# Design review: a nanobody against a GIY-YIG nuclease family protein

The target was a bacterial GIY-YIG nuclease family protein.

Target sequence: MKWTVYILECSDTSLYTGITIDLERRLEEHRAGRGAKYTKHRSPLQVRYTEHRRTKSAALTREAAIKSLARSEKLALIAAQPATWLSKPPERLLTKPLHRRTIIA

Starting nanobody, numbered sequentially rather than by an antibody scheme: QVQLVESGGGLVQPGGSLRLSCAASGSITDFFLMGWYRQAPGEQRESVASMFDVGAANYADSVKGRFTISRDNAKNTVALQMNSLKPEDTAVYYCHAASVAGGGRVDYWGQGTQVTVSS

Co-folded model of the target and the binder:
């Protein structure tokens, strides 16, 4: 079982951290407004960071660590270890216009 | 239970260099963040540099290009190479580490080491 710890960039440039066993499905839930209160009105969403953990407990621990970071620290983390999907969302998300393409730290 | 022990502080002339070191002792081995803060008399404690367990580093603007942070995750050590030191770098420097315990972030601090930059 693979748990993904991820950071999303929202339409207002804010950063959201979450975990999931299926990132593509979870992104679809976020896009449809069923993912989290924070992301509900902040589409489109772009994946900026991923890490993997073998257990839910390890993923929750990492999520808590990342959530505790200041914005500048999150941006440094994103810049140093880009996710496989960082520059391109899954193809299903590409059927919707992207509102932001540039991150200024 | 967790102790952070700094070394390497002292008196140095402007333009000189110092290397600070910090080792964590105790039973906790998984710090997702280690770094350095400093506090001059009458000032608030400020972040100087930090480094994630995955190698990303962050620096205060006032030290970029002069200071370099490094860490050894296996030994739970962090170091700060300070070059081109200025009088305004004079402060007590504190080692810092963060872990997650009980679902929340826990911060650990060293006792501090004095760095004095003076002619």
């Amino acid at each position: 079982m693979k748990w993904t710890v991820y950071i999303l960039e929202c339409s207002d440039t804010s950063l959201y951290t979450g975990i999931t066993i299926d990132l593509e499905r979870r992104l679809e839930e976020h896009r449809a407004g069923r993912g989290a209160k924070y992301t509900k009105h902040r589409s489109p969403l772009q994946v900026r960071y991923t890490e993997h953990r073998r257990t839910k407990s390890a993923a929750l621990t990492r999520e808590a660590a990342i959530k505790s970071l200041a914005r500048s620290e999150k941006l440094a983390l994103i810049a140093a270890q880009p996710a496989t999907w960082l520059s391109k969302p899954p193809e299903r998300l590409l059927t919707k216009p992207l509102h932001r393409r540039t991150i200024i730290a | 239970q967790v102790q952070l022990v700094e070394s390497g502080g002292g008196l140095v002339q402007p333009g000189g260099s110092l290397r600070l070191s910090c080792a964590a002792s105790g039973s906790i081995t998984d710090f997702f963040l280690m770094g350095w803060y400093r506090q001059a008399p009458g000032e608030q404690r400020e972040s100087v540099a930090s480094m994630f367990d995955v190698g990303a580093a962050n620096y205060a603007d006032s030290v970029k290009g002069r200071f370099t942070i490094s860490r050894d995750n296996a030994k739970n050590t962090v170091a700060l190479q300070m070059n081109s030191l200025k009088p305004e770098d004079t402060a007590v420097y504190y080692c810092h580490a963060a872990s997650v315990a009980g679902g929340g972030r826990v911060d650990y601090w060293g006792q501090g080491t004095q760095v004095t930059v003076s002619s």

All structures and binding effects described here are computational predictions that only experiments could confirm.

## Arginine 105 to threonine

Mutating arginine 105 to threonine in the binder's CDR3 gave a large predicted loss against the starting design. Arg105 had rested against target Ser68 and hydrogen-bonded to both its side chain and its backbone. Threonine was probably too short to replace these bonds, and the variant could not be placed reliably on the target.

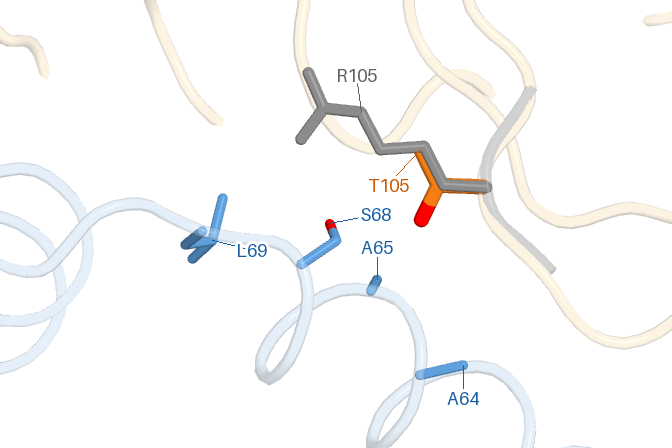
Arginine 105 to threonine, overlaid on the earlier pose, with the old side chain gray, the new one orange and target Ala64, Ala65, Ser68 and Leu69 blue. Each close-up shows one of several predicted models, with close polar atoms joined by dashes; the text goes by what most predictions agree on, which may be fewer bonds.

## Asparagine 58 to aspartate and glycine 104 to lysine

Together, asparagine 58 to aspartate and glycine 104 to lysine produced a predicted gain, and this variant became the running best. In CDR2, Asn58 had only grazed target Ser72 and Glu73. Asp58 hydrogen-bonded to Ser72 and packed against it, Glu73 and Ala76. A carboxylate is a good acceptor for a serine hydroxyl, which may have outweighed repulsion from nearby Glu73. Position 104 in CDR3 made no consistent contact before or after, but neither mutation was tested alone, so the credit belonged to the pair.

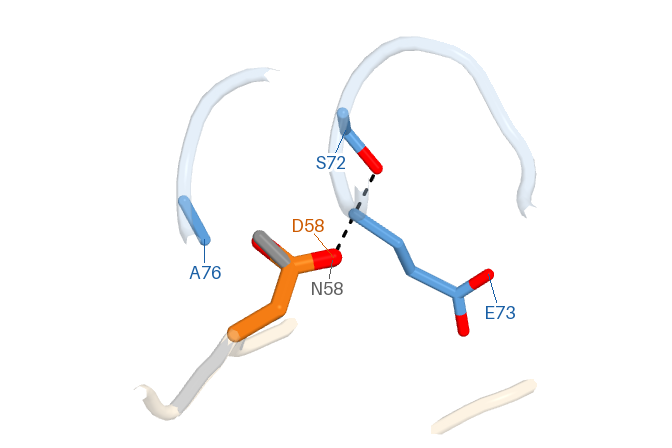
Asparagine 58 to aspartate beside target Ser72, Glu73 and Ala76, with the old binder overlaid on the new pose.

## Glycine 103 to phenylalanine and arginine 105 to histidine

A large predicted loss followed when glycine 103 to phenylalanine was combined with arginine 105 to histidine. Gly103 had lightly touched target Ala64 while Arg105 held Ser68, and with both replaced, no dependable complex emerged. Histidine lacks arginine's reach, and phenylalanine may have restricted the CDR3 loop, but their effects could not be separated.

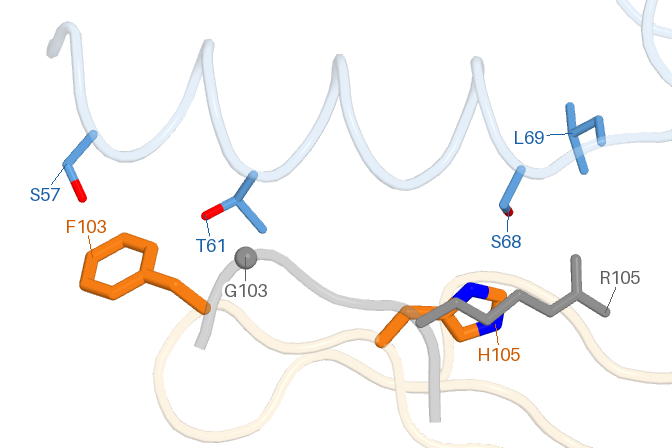
Glycine 103 to phenylalanine and arginine 105 to histidine on the earlier pose, with target Ser57, Thr61, Ser68 and Leu69.

## Arginine 105 to tryptophan

Changing arginine 105 to tryptophan caused a large predicted loss. The binder's placement became uncertain, with no clear replacement for the bonds to target Ser68. Tryptophan is large but rigid and has only one side-chain donor, suggesting that bulk could not substitute for a guanidinium group on a flexible chain.

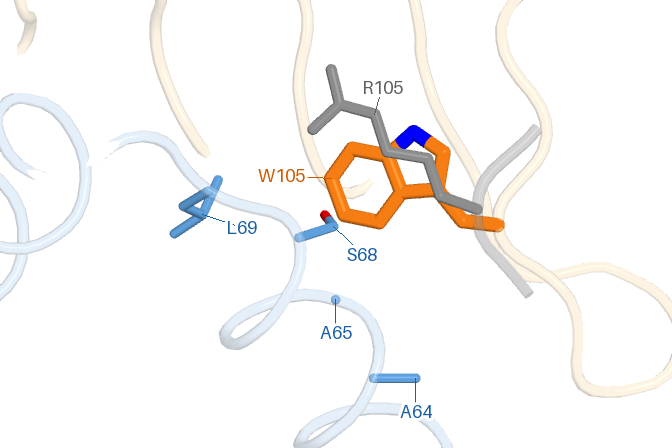
Arginine 105 to tryptophan on the earlier pose, with target Ala64, Ala65, Ser68 and Leu69.

## Valine 54 to threonine

Valine 54 to threonine, in CDR2, brought a predicted gain and was carried forward. Val54 had made glancing contact with target Glu51, Arg62 and Leu77. Thr54 did the same and also brushed Tyr49, a difference too small to explain the result. Threonine keeps valine's branched shape while adding a hydroxyl, which may have suited these partly polar surroundings.

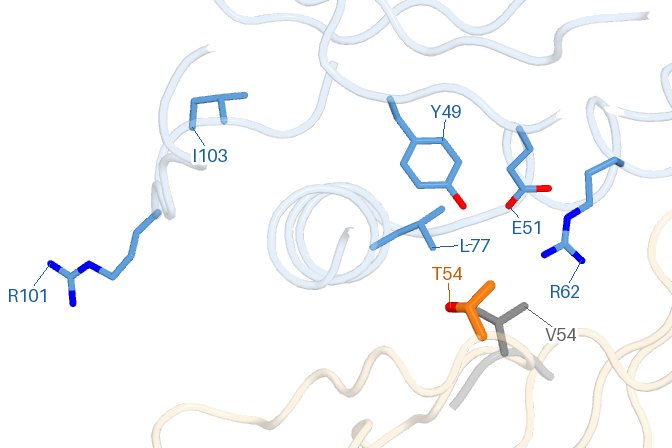
Valine 54 to threonine among target Tyr49, Glu51, Arg62 and Leu77.

## Arginine 105 to leucine

The variant carrying arginine 105 to leucine showed a large predicted loss. It had no trustworthy binding geometry. Leucine offers a hydrocarbon surface like arginine's stem, but its side chain cannot hydrogen-bond to target Ser68, so packing alone appeared insufficient here.

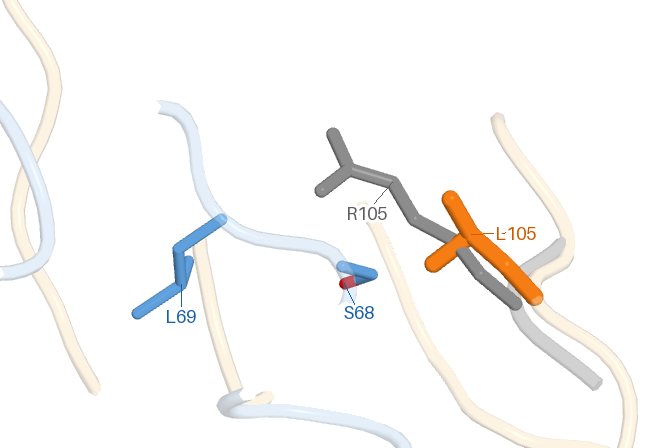
Arginine 105 to leucine on the earlier pose, beside target Ser68 and Leu69.

## Threonine 54 to tyrosine

With threonine 54 to tyrosine, the predicted loss was large. Where threonine had made only faint contacts, Tyr54 hydrogen-bonded to target Arg53 and lay against Arg62. Elsewhere, however, binder Ala56 lost its packing on target Leu77, and binder Asp58 its packing on Ala76. The ring may have gained its new contacts at the expense of the fit of the rest of CDR2.

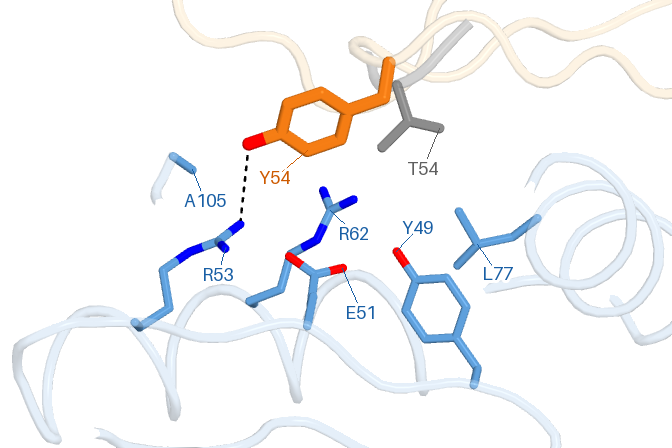
Threonine 54 to tyrosine with target Tyr49, Glu51, Arg53, Arg62 and Leu77.

## Glycine 103 to isoleucine and arginine 105 to serine

Pairing glycine 103 to isoleucine with arginine 105 to serine led to a large predicted loss. The model could not settle on a placement for this binder. Serine probably could not span the distance to target Ser68, and a branched residue at 103, near target Ala64, may have added strain. The cost of isoleucine itself remained unknown.

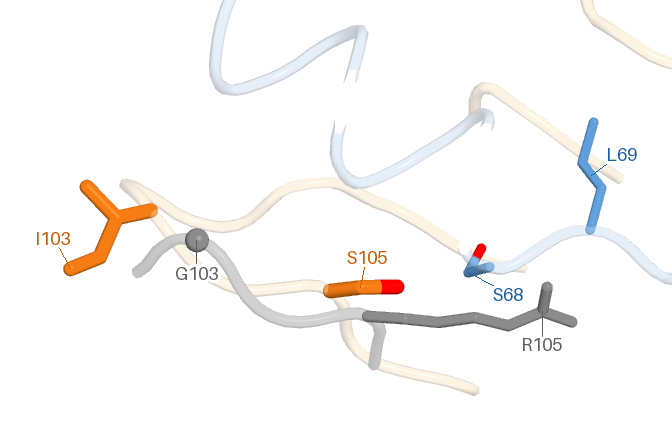
Glycine 103 to isoleucine and arginine 105 to serine on the earlier pose, with target Ser68 and Leu69.

## Arginine 105 to glutamine

Arginine 105 to glutamine resulted in a large predicted loss. The binder shifted on the target, Gln105 found no lasting contact, and binder Asp58 no longer packed against target Ala76. Glutamine is flexible and can donate hydrogen bonds, so the interaction with target Ser68 seemed to depend on arginine's extra length, its charge or its arrangement of donors.

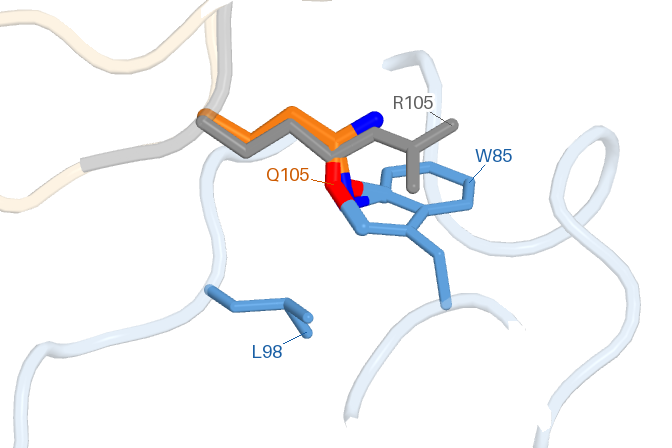
Arginine 105 to glutamine with target Trp85 and Leu98, the old binder overlaid on the new pose.

## Phenylalanine 32 to serine

In CDR1, phenylalanine 32 to serine gave a large predicted loss. The ring of Phe32 had covered Ala65 on a target helix, and without it no credible complex was modelled. Alanine leaves a shallow nonpolar surface that a broad side chain can cover, and a small polar serine probably left it exposed.

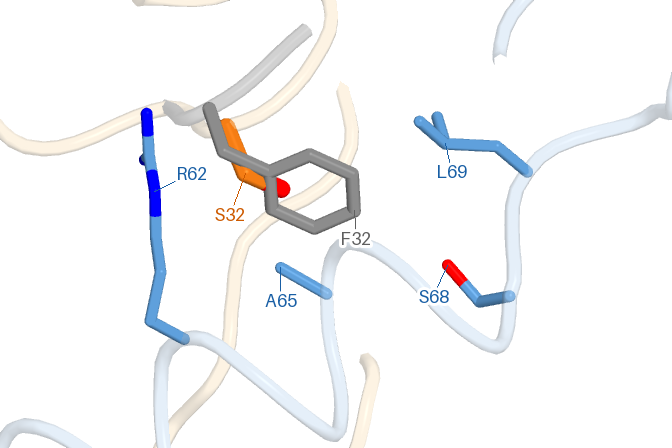
Phenylalanine 32 to serine on the earlier pose, with target Arg62, Ala65, Ser68 and Leu69.

## Threonine 54 to histidine

A large predicted loss came from threonine 54 to histidine. His54 packed against target Leu77, which threonine had only brushed, but binder Ala56 lost its own contact with that leucine. Taken with tyrosine, this suggested that position 54 accommodated a compact side chain better than a ring.

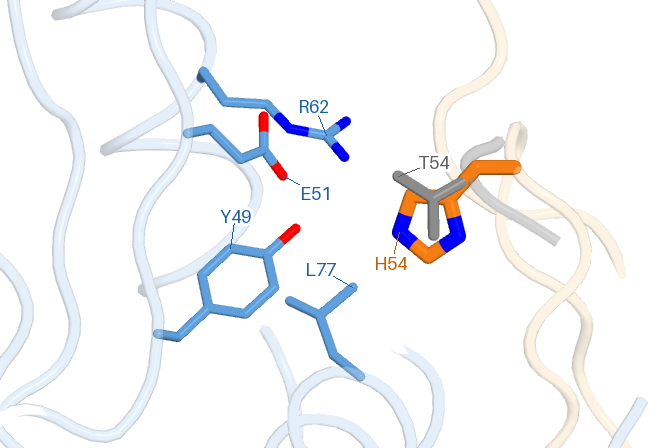
Threonine 54 to histidine among target Tyr49, Glu51, Arg62 and Leu77.

## Phenylalanine 52 to tryptophan and glycine 103 to arginine

Combining phenylalanine 52 to tryptophan with glycine 103 to arginine yielded a predicted loss. In CDR2, Phe52 had packed against target Leu69 and Leu77. Trp52 kept both and added Arg62, Ala65 and Ile66, while Arg103 reached target Leu60. The added contacts did not explain the outcome. Crowding by the indole or reduced CDR3 flexibility could have contributed.

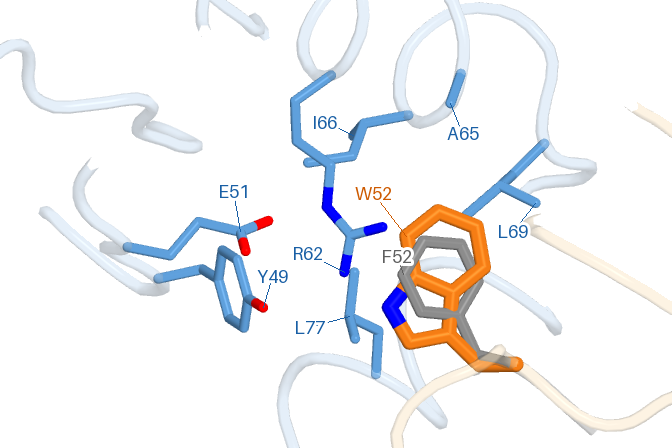
Phenylalanine 52 to tryptophan with target Arg62, Ala65, Ile66, Leu69 and Leu77.

## Phenylalanine 52 to leucine

Phenylalanine 52 to leucine delivered a predicted gain and joined the running best. Leu52 retained the packing against target Leu69 and Leu77, while the contacts around it rearranged. Binder Leu33, Thr54 and Ala56 gained packing on target Glu73, Leu77 and Ala76, respectively, as Ala56 released Leu77 and binder Asp58 released Ala76. The smaller hydrophobic side chain may have let its neighbours settle more comfortably. Those same two contacts had disappeared with Tyr54, so their absence alone was unlikely to explain that variant's result.

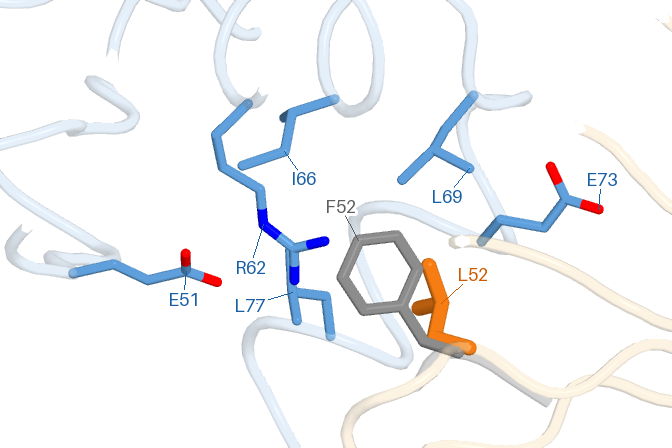
Phenylalanine 52 to leucine with target Ile66, Leu69, Glu73 and Leu77.

## Alanine 56 to isoleucine

The outcome of alanine 56 to isoleucine, in CDR2, was a predicted loss. Ala56 had sat against target Ala76, and Ile56 extended this contact to Leu77 and Ala80. Binder Thr54 meanwhile lost its packing on Leu77. Although isoleucine matched the nonpolar character of this helix face, its bulk may have displaced its neighbour.

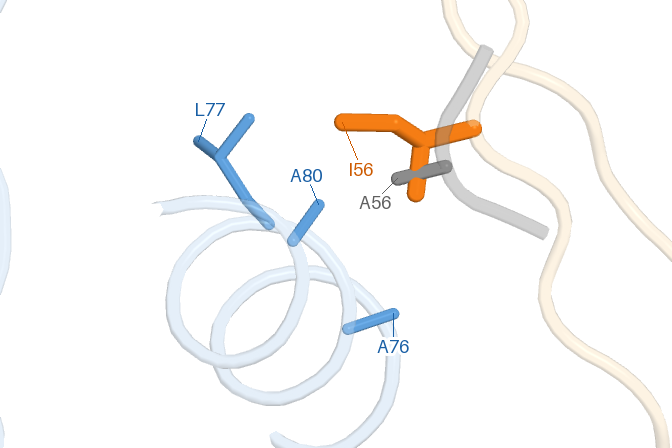
Alanine 56 to isoleucine beside target Ala76, Leu77 and Ala80.

## Leucine 33 to aspartate

Mutating leucine 33 to aspartate in CDR1 produced a large predicted loss. Leu33 had lain against target Leu69 and Glu73, and the variant had no reliable placement. Aspartate removed a nonpolar partner for Leu69 and would have put a negative charge near Glu73, either of which could have destabilised the interface.

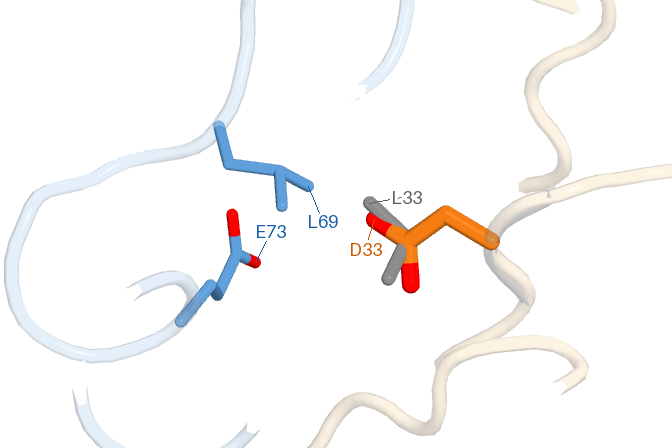
Leucine 33 to aspartate on the earlier pose, beside target Leu69 and Glu73.

## Alanine 57 to leucine

Alanine 57 to leucine left predicted binding essentially unchanged and was not kept. Both residues only skimmed target Ala76, suggesting that this CDR2 side chain pointed mostly away from the interface.

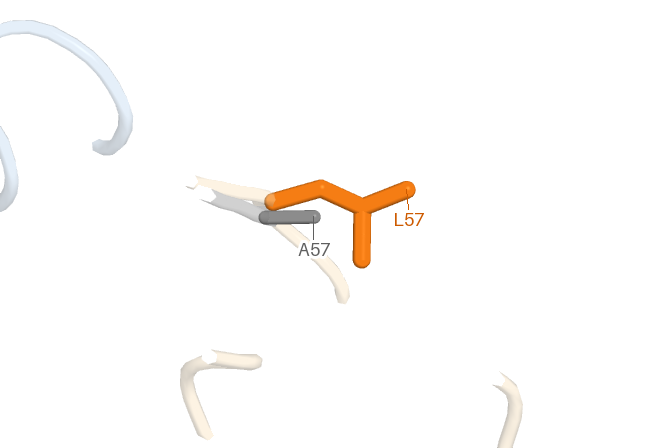
Alanine 57 to leucine, with no target residue near enough to be drawn.

## The overall best design

The best design carried phenylalanine 52 to leucine, valine 54 to threonine, asparagine 58 to aspartate and glycine 104 to lysine. It showed a large predicted gain over the start, and its interface was modelled with confidence.

Final sequence: QVQLVESGGGLVQPGGSLRLSCAASGSITDFFLMGWYRQAPGEQRESVASMLDTGAADYADSVKGRFTISRDNAKNTVALQMNSLKPEDTAVYYCHAASVAGGKRVDYWGQGTQVTVSS

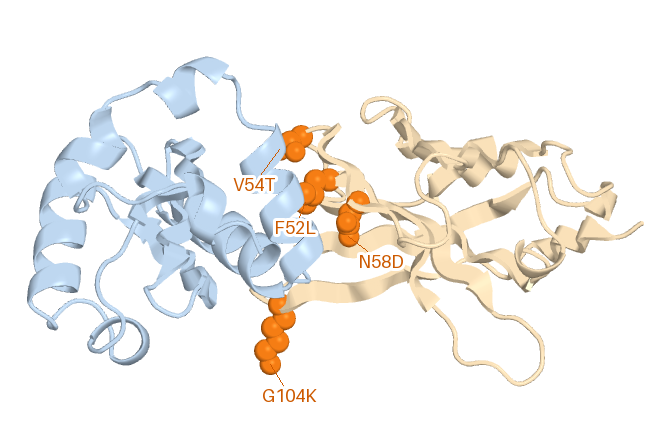
The whole final complex, with the target pale blue, the binder pale orange and the side chains that differ from the start as orange spheres.

## What this target wants from a binder

The predictions favored nonpolar packing along the target's helices, supported by specific polar contacts. Binder Phe32 covered target Ala65 and Leu69, Leu33 met Leu69 and Glu73, and Leu52 bridged Leu69 and Leu77. Binder Arg105 hydrogen-bonded to target Ser68, and every variant that replaced it suffered a large predicted loss. Binder Asp58 bonded to target Ser72, although its benefit was seen only together with Lys104.

Other contacts in the final model were never tested by mutation. Binder Asp53 formed a salt bridge with target Arg62, Ser50 hydrogen-bonded to Glu73, and Val100 packed against Thr61, Ala64 and Ala65.

In CDR2, the predictions favored modest side chains: leucine at 52, threonine at 54 and alanine at 56, with either alanine or leucine tolerated at 57. They disfavored replacing Arg105, a small polar residue at 32, an acid at 33, rings at 54 and extra bulk at 56. Larger side chains often touched more of the target without improving predicted binding.